How does a small protein hold on to a surface where greasy helical side chains sit beside charged groups and exposed loop backbone? That is the problem posed by this site on a bacterial 3-hydroxyacyl-CoA dehydrogenase C-terminal domain-containing protein. All structures and binding effects here are computational predictions, with no experimental measurements behind them.

The target: MFGVADFQDIDRAAKGALRHPMGPFELMDLVGVDVAYLVRMAEYEQTGDEASKPHPVLAAKYATGDYGRKTGKGWYDYSE

The starting 91-residue minibinder: SNKDVLILAYLKGDTLYVSAFFDDPDGNLLVMVDPIDVDEDATAEEMAEAIREHYRDELPLEKYRPLIIEVPYDDPELPIRPFMFLFPPLN

A model of the two together, with the target as the first chain:
Amino acid sequence: MFGVADFQDIDRAAKGALRHPMGPFELMDLVGVDVAYLVRMAEYEQTGDEASKPHPVLAAKYATGDYGRKTGKGWYDYSE
Amino acid sequence: SNKDVLILAYLKGDTLYVSAFFDDPDGNLLVMVDPIDVDEDATAEEMAEAIREHYRDELPLEKYRPLIIEVPYDDPELPIRPFMFLFPPLN
Repeated sequence: MFGVADFQDIDRAAKGALRHPMGPFELMDLVGVDVAYLVRMAEYEQTGDEASKPHPVLAAKYATGDYGRKTGKGWYDYSE
Repeated sequence: SNKDVLILAYLKGDTLYVSAFFDDPDGNLLVMVDPIDVDEDATAEEMAEAIREHYRDELPLEKYRPLIIEVPYDDPELPIRPFMFLFPPLN
């Protein structure tokens, strides 16, 4: 179980120690931070349950347009 | 009981590589990462059931169908099938 503060270290541990082909935050950039955000927002809008609100870190990335590979930047920078 | 669990996963061969994102009571975003053995031809519903069974003692995943999205992906250097699963919270 890992906190998000060191997402690069989490991905390195998943790949290096656990032998995952791709780390969880690389995967989120592949899927799309916007998709992850909007799915949670849709649940919140349907239920009114405050616990369904997306985490503030995801909301911030959604607001700045940093959606992942498709935008050139998400958790990681893909512009190079 | 009062938060969704967002699960991102990808299938490579007969292994489903799972990343379960959830909030702790203090509001920190946490992730668990695990491999799960599945059949190479598992359906999305079969993958969801394997995920629910795998985490039965750690995460309160609903028995009813989660929202399931397969993400288009085509990279011959990494032949995976990515998915997103959203399990509604219990109660």

Every swap is in the binder, and each candidate is compared with the reference, the best design so far.

Q: Binder loop residue Asp4 sits near the target's like-charged Glu43, while Leu6 touches its Ala36 and Pro35 grazes its His20. Does Asp4Asn + Leu6Glu + Pro35Asp bind more or less avidly than the start?

A: More avidly, by prediction, so it becomes the reference. Asn4 hydrogen-bonds to target Ser52, Asp35 to target His20, and Glu6 still touches Ala36. Less repulsion and new polar pairings may both help.

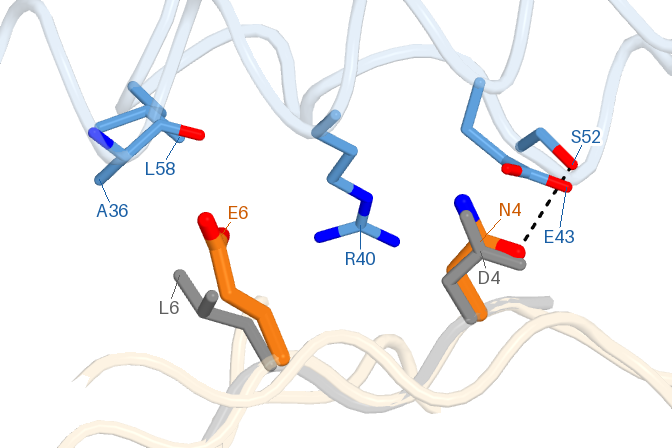
Asp4Asn + Leu6Glu near target Ala36, Glu43 and Ser52, with old side chains gray, new ones orange and target residues blue. In every panel, a dashed line is a polar contact in that particular model; a bond that most other predictions lack is treated as absent in the text.

Q: Binder Glu6 touches target Ala36, and Met84, on strand 5, covers target Val35, Ala36 and Val39. Would Glu6Arg + Met84Lys tighten or loosen the grip?

A: Loosen it, the prediction says. Arg6 lands against the target's like-charged Arg40, and Lys84 finds no lasting contact. Repulsion and lost hydrophobic cover are both plausible causes.

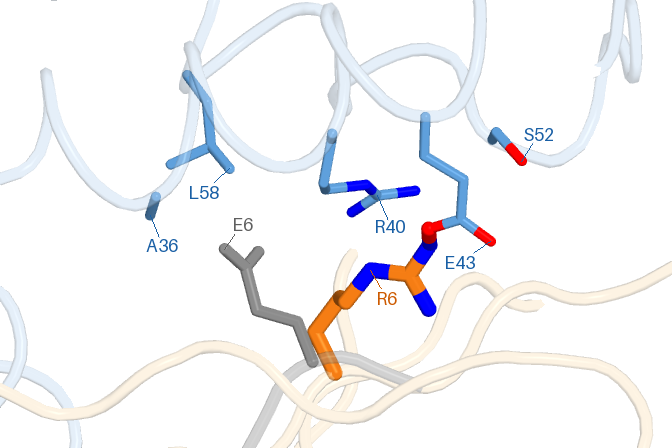
Glu6Arg near target Ala36 and Arg40.

Q: On strand 5, Phe83 brushes target Val31 and Met84 lies on the same helical patch as before. Does Phe83Ile + Met84Ile bind more tightly?

A: No, predicted binding is essentially unchanged, and the reference stays. Ile83 loses touch, while Ile84 covers target Val31, Val35 and Val39. Another hydrophobic residue apparently serves at 84.

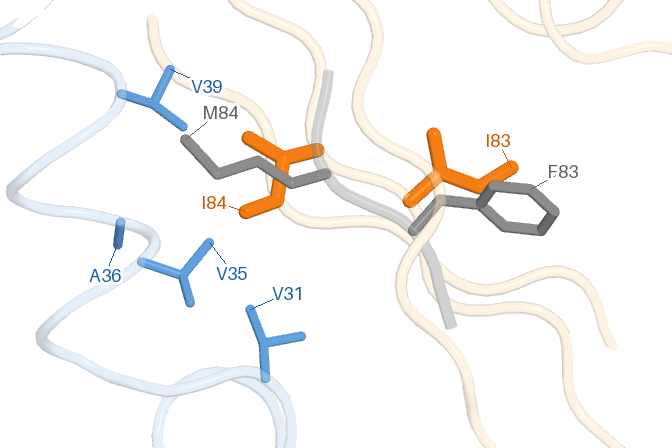
Phe83Ile + Met84Ile by target Val31, Val35, Ala36 and Val39.

Q: Binder Tyr10 contacts target Pro21, Met22 and Leu27 and hydrogen-bonds to the Met22 backbone. Tyr17 rests on target His20 and Pro21, and Leu30 on Met1 and Phe2. Is Tyr10Trp + Tyr17Ala + Leu30Met a more or less avid binder?

A: Less avid, as modelled. Trp10 keeps some packing but loses the hydrogen bond, Ala17 hardly reaches His20, and Met30 disengages. Any of these losses could matter.

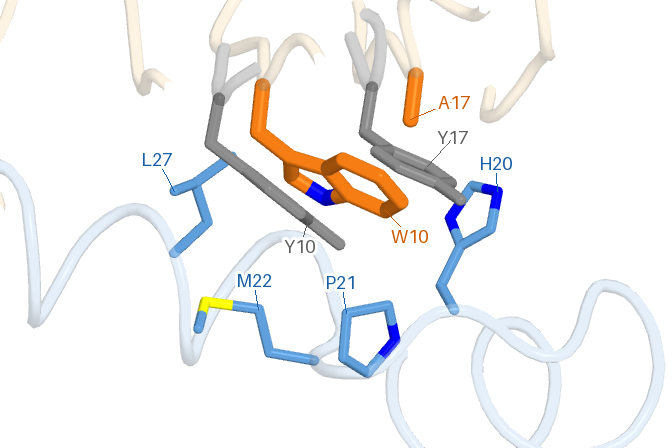
Tyr10Trp + Tyr17Ala around target His20, Pro21, Met22 and Leu27.

Q: On strand 2, Tyr17 covers target His20 and Pro21, and Ser19 touches target Pro24. Would Tyr17Arg + Ser19Ala strengthen or weaken the hold?

A: Weaken it, computationally. Ala19 still meets Pro24, but Arg17 keeps only His20. Aromatic rings pack well against proline, which may explain why both candidates lacking Tyr17 fall behind.

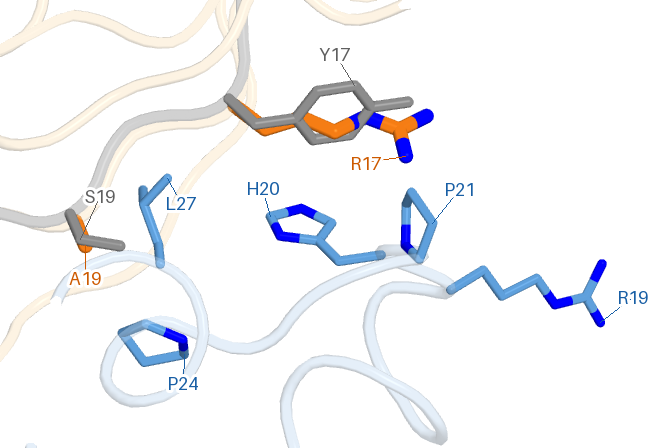
Tyr17Arg + Ser19Ala near target His20, Pro21 and Pro24.

Q: Binder Asp23 forms a salt bridge with target Arg40. Leu29, on strand 3, touches target Val4 and His55 and hydrogen-bonds to both through its backbone. Does Asp23Lys + Leu29Val bind more tightly?

A: No; predicted binding is weaker. Lys23 gives up the salt bridge, and Val29 keeps the packing but loses both hydrogen bonds. Either change could account for it.

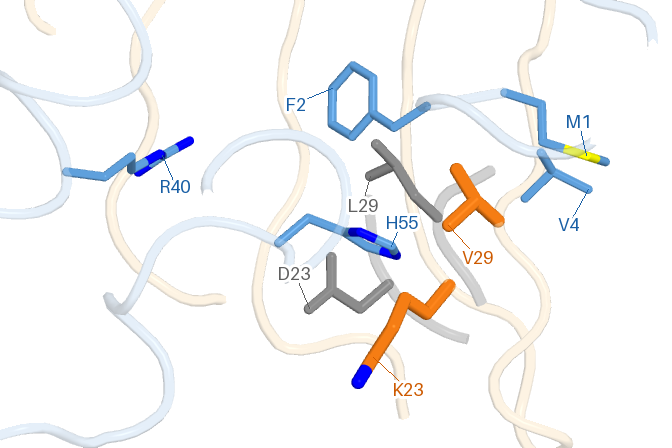
Asp23Lys + Leu29Val near target Val4, Arg40 and His55.

Q: Binder Phe22 leans on target Met1, while Leu29 holds target Val4 and His55. Does Phe22Leu + Leu29Tyr bind more or less avidly?

A: About equally, by prediction, so neither swap is kept. Tyr29 preserves the backbone bonds and also reaches target Val57 and Leu58, while Leu22 scarcely meets Met1. A gain may be cancelling a loss.

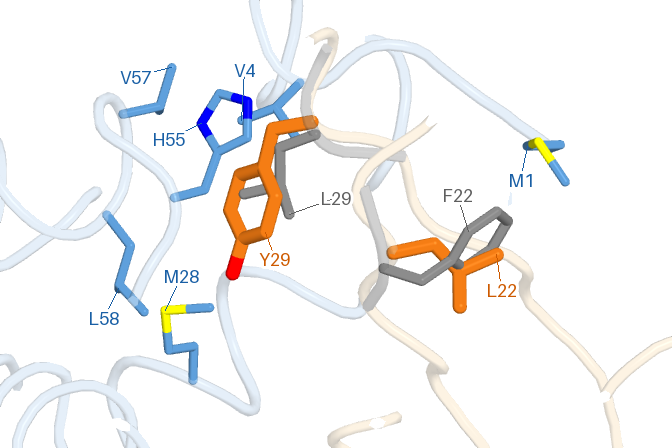
Phe22Leu + Leu29Tyr among target Met1, Val4, His55, Val57 and Leu58.

Q: Binder Asp34 only skims target His20, and Leu67 skims target Val39. Would Asp34Leu + Leu67Glu tighten or loosen the grip?

A: Likely neither, in the model, and the reference stands. Leu34 remains marginal and Glu67 has no steady partner, so both positions seem peripheral.

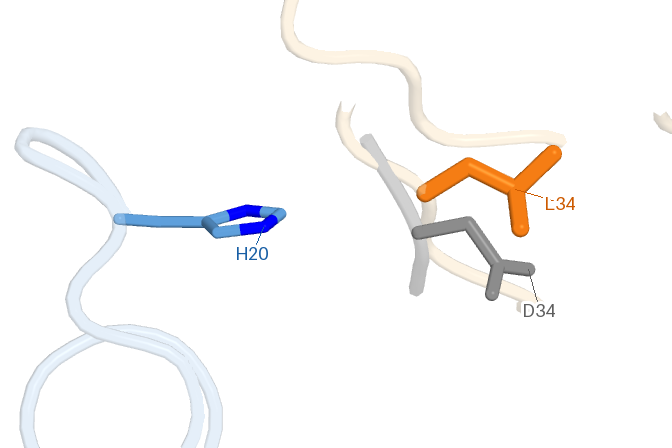
Asp34Leu beside target His20.

Q: In the binder's loops, Asn4 hydrogen-bonds to target Ser52 and Pro88 grazes target Glu43. Does Asn4Asp + Pro88Lys bind more tightly?

A: Yes, it is predicted to, and it becomes the reference. Lys88 forms salt bridges with target Glu43 and Asp49 and a hydrogen bond to Ser52. Asp4 keeps its own Ser52 bond and adds backbone bonds to target Ala51 and Arg40, despite lying near Asp49. The lysine may offset the crowding of acids, making the original aspartate useful in a new setting.

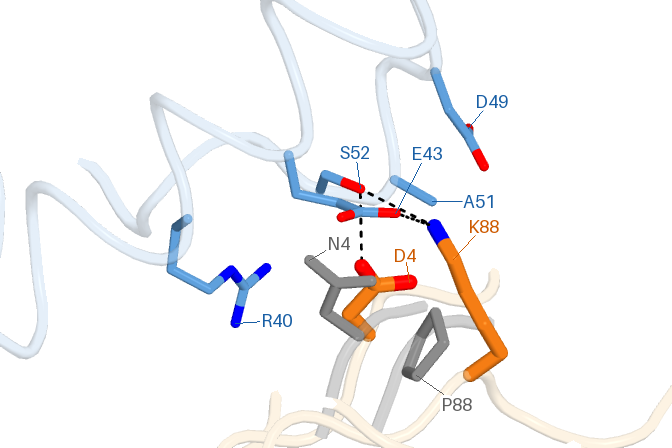
Asn4Asp + Pro88Lys near target Glu43, Asp49, Ala51 and Ser52.

Q: Binder Glu6 rests on target Ala36, and Ser19 on target Pro24. Is Glu6His + Ser19Asn more or less avid?

A: More avid, as computed, and both swaps carry forward. His6 spans target Ala36 and Arg40, while Asn19 stays on Pro24. Binder Ile69 now meets target Val39, though Lys88 loses its Glu43 bridge. Broader packing may explain the gain, but neither swap is tested alone.

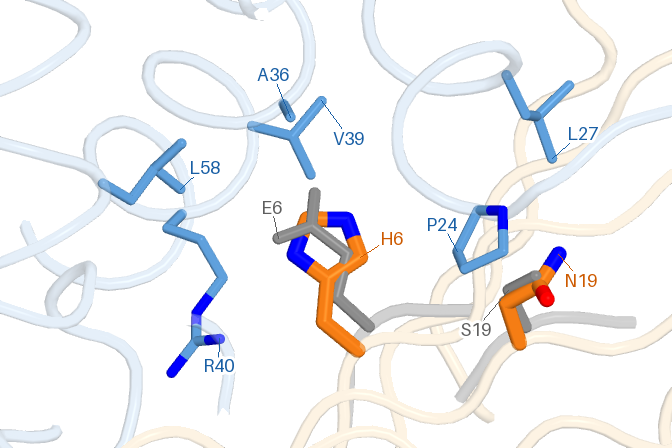
Glu6His + Ser19Asn near target Pro24, Ala36 and Arg40.

Q: His6, on strand 1, touches target Ala36 and Arg40, and binder Leu30 touches target Met1 and Phe2. Would His6Leu + Leu30Val firm up or slacken the grip?

A: Slacken it, the model suggests. Val30 retains both partners, but Leu6 no longer reaches Arg40, and the binder's Ile69 slips off target Val39. That thinner coverage of the helix may be responsible.

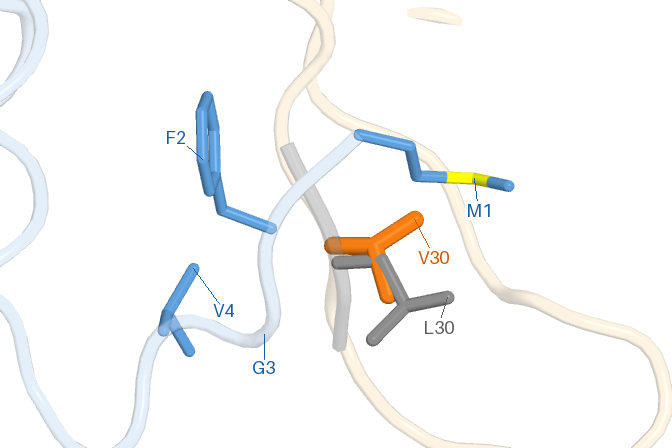
Leu30Val by target Met1 and Phe2.

Q: On strand 3, Leu29 engages target Val4 and His55, and Leu30 sits on target Met1 and Phe2. Does Leu29Glu + Leu30Phe bind more tightly?

A: No; predicted binding is far weaker. Phe30 adds target Gly3, but Glu29 loses the His55 hydrogen bond, and binder Asp4 loses its hold on target Ala51. A charge probably sits badly where leucine and tyrosine both fit.

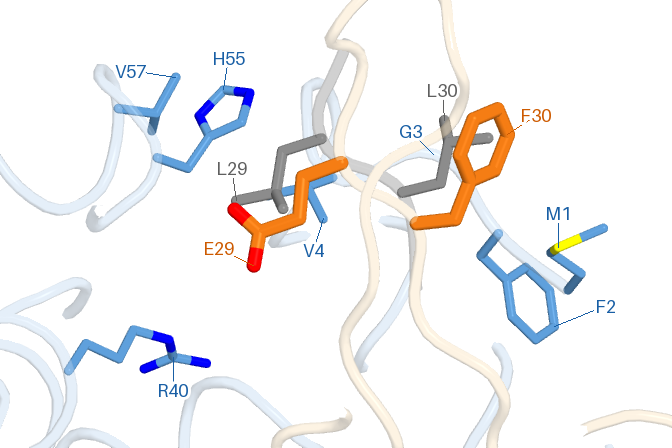
Leu29Glu + Leu30Phe along target Met1, Phe2, Gly3, Val4 and His55.

Q: Binder Asp4 bonds to target Ala51 and Ser52, Asn19 touches target Pro24, and Val33 lies on target Leu18 and Pro24. Does Asp4Pro + Asn19Pro + Val33Phe bind more or less avidly?

A: Much less avidly, by prediction. Pro19 and Phe33 touch more of the target, but Pro4 loses its hydrogen bonds. Proline has no backbone NH to donate and often distorts strands, so either proline could be costly, as could the bulk of Phe33.

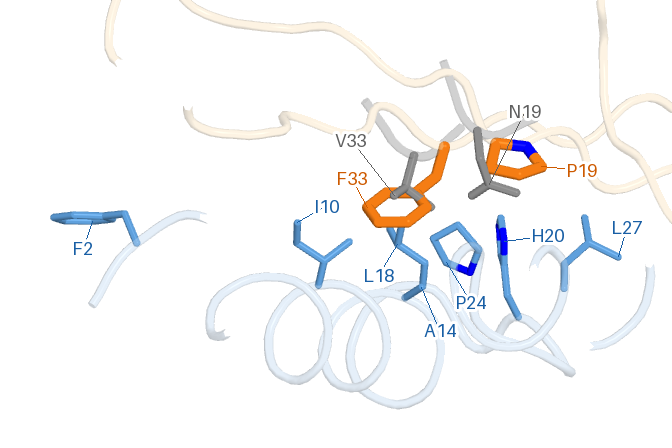
Asn19Pro + Val33Phe near target Ala14, Leu18, His20, Pro24 and Leu27.

Q: Binder Val33 contacts target Leu18 and Pro24, while Lys88 pairs with target Asp49 and Ser52. Would Val33Ala + Lys88Phe tighten or loosen the grip?

A: Loosen it greatly, in the model. Ala33 barely reaches the surface, Phe88 finds no partner, and binder Asp4 loses its backbone bond to target Ala51. Two separate footholds appear to go at once.

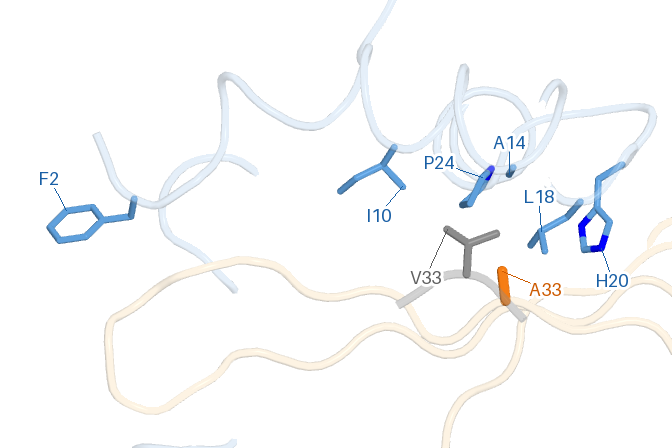
Val33Ala near target Leu18, His20 and Pro24.

Q: Binder Asp35 hydrogen-bonds to target His20, and loop residue Val71 touches target Val31. Does Asp35Trp + Val71Trp bind more tightly?

A: No; computed binding is far weaker. Trp35 forfeits its hydrogen bond. Trp71 gains a bond to the target's Val31 backbone and touches its Val35, but binder Ile69 and Met84 lose contacts. The large ring may be displacing its neighbours.

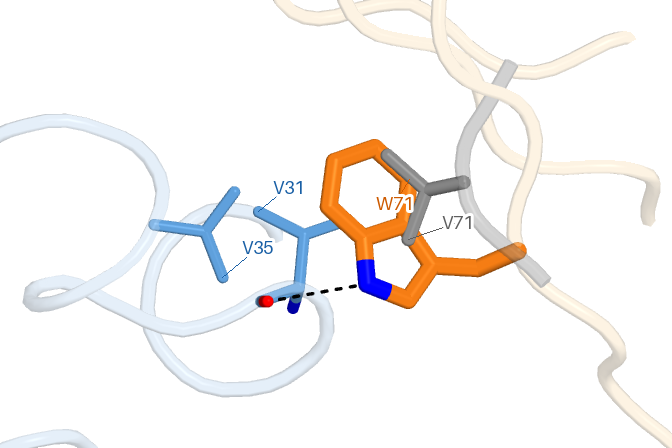
Val71Trp against target Val31 and Val35.

Q: Binder Tyr10 bonds to the target's Met22 backbone, Leu30 covers target Met1 and Phe2, and Ile69 touches target Val39. Is Tyr10Phe + Leu30Trp + Ile69Phe more or less avid?

A: Less avid, as predicted. All three keep their packing partners, and Trp30 adds target Gly3, but Phe10 lacks the hydroxyl for the Met22 bond. Both replacements of Tyr10 lose that bond, suggesting it matters, though both come with changes at 30.

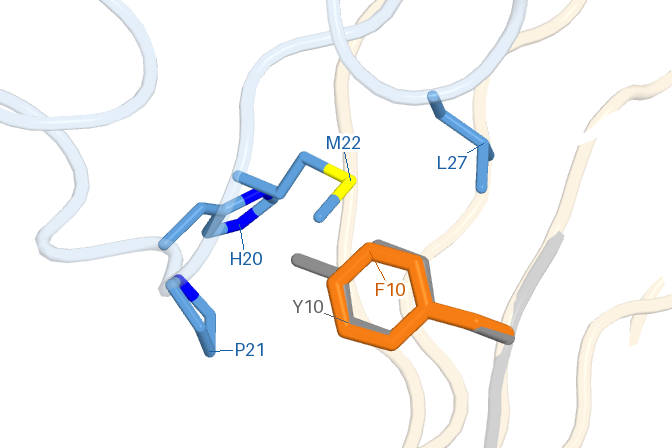
Tyr10Phe by target Pro21, Met22 and Leu27.

Q: Phe21, on strand 2, nestles among target Val4, Pro24, Phe25 and Met28, while Leu67 skims target Val39 and Glu43. Would Phe21Tyr + Leu67Met strengthen or weaken the hold?

A: Weaken it sharply, the prediction says. Tyr21 bonds to the Pro24 backbone but loses Val4 and Phe25, and binder Lys88 loses its bridge to target Asp49. Met67 stays marginal, so the likelier cause is a hydroxyl intruding on a greasy pocket.

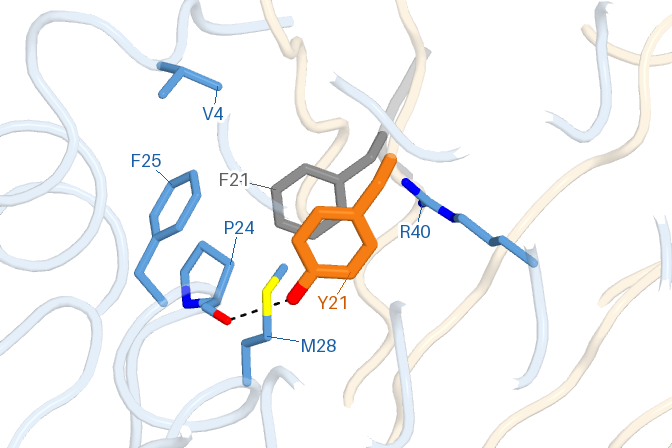
Phe21Tyr among target Val4, Pro24, Phe25 and Met28.

The best design overall is the reference left by Glu6His + Ser19Asn. It differs from the start by Leu6His + Ser19Asn + Pro35Asp + Pro88Lys and is predicted to bind far better, with a confidently modelled interface.

Its sequence: SNKDVHILAYLKGDTLYVNAFFDDPDGNLLVMVDDIDVDEDATAEEMAEAIREHYRDELPLEKYRPLIIEVPYDDPELPIRPFMFLFKPLN

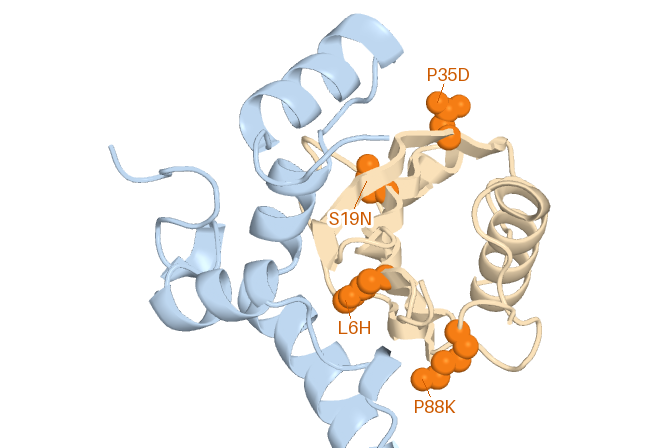
The final complex, with the target pale blue, the binder pale orange and side chains that differ from the start as orange spheres.

So what does this target want? The predictions favor a hydrophobic centre: binder Phe21 against target Phe25 and Met28, valine at 33, and methionine or isoleucine at 84. Strand 3 pairs its backbone with target Phe2 and Val4, with leucine or tyrosine at 29 and leucine at 30. Tyrosines at 10 and 17 cover target Pro21, the former also bonding to the Met22 backbone.

Around the rim, the predictions favor matched polar groups: binder Asp4 and Lys88 together at the target's Asp49-to-Ser52 stretch, Asp35 at its His20, and His6 beside its Arg40. They disfavor positive charges near Arg40, charges at 29 or 84, a hydroxyl at 21, prolines at 4 and 19, and bulk added just to touch more surface. Since the swaps came in groups, each of these preferences remains an inference.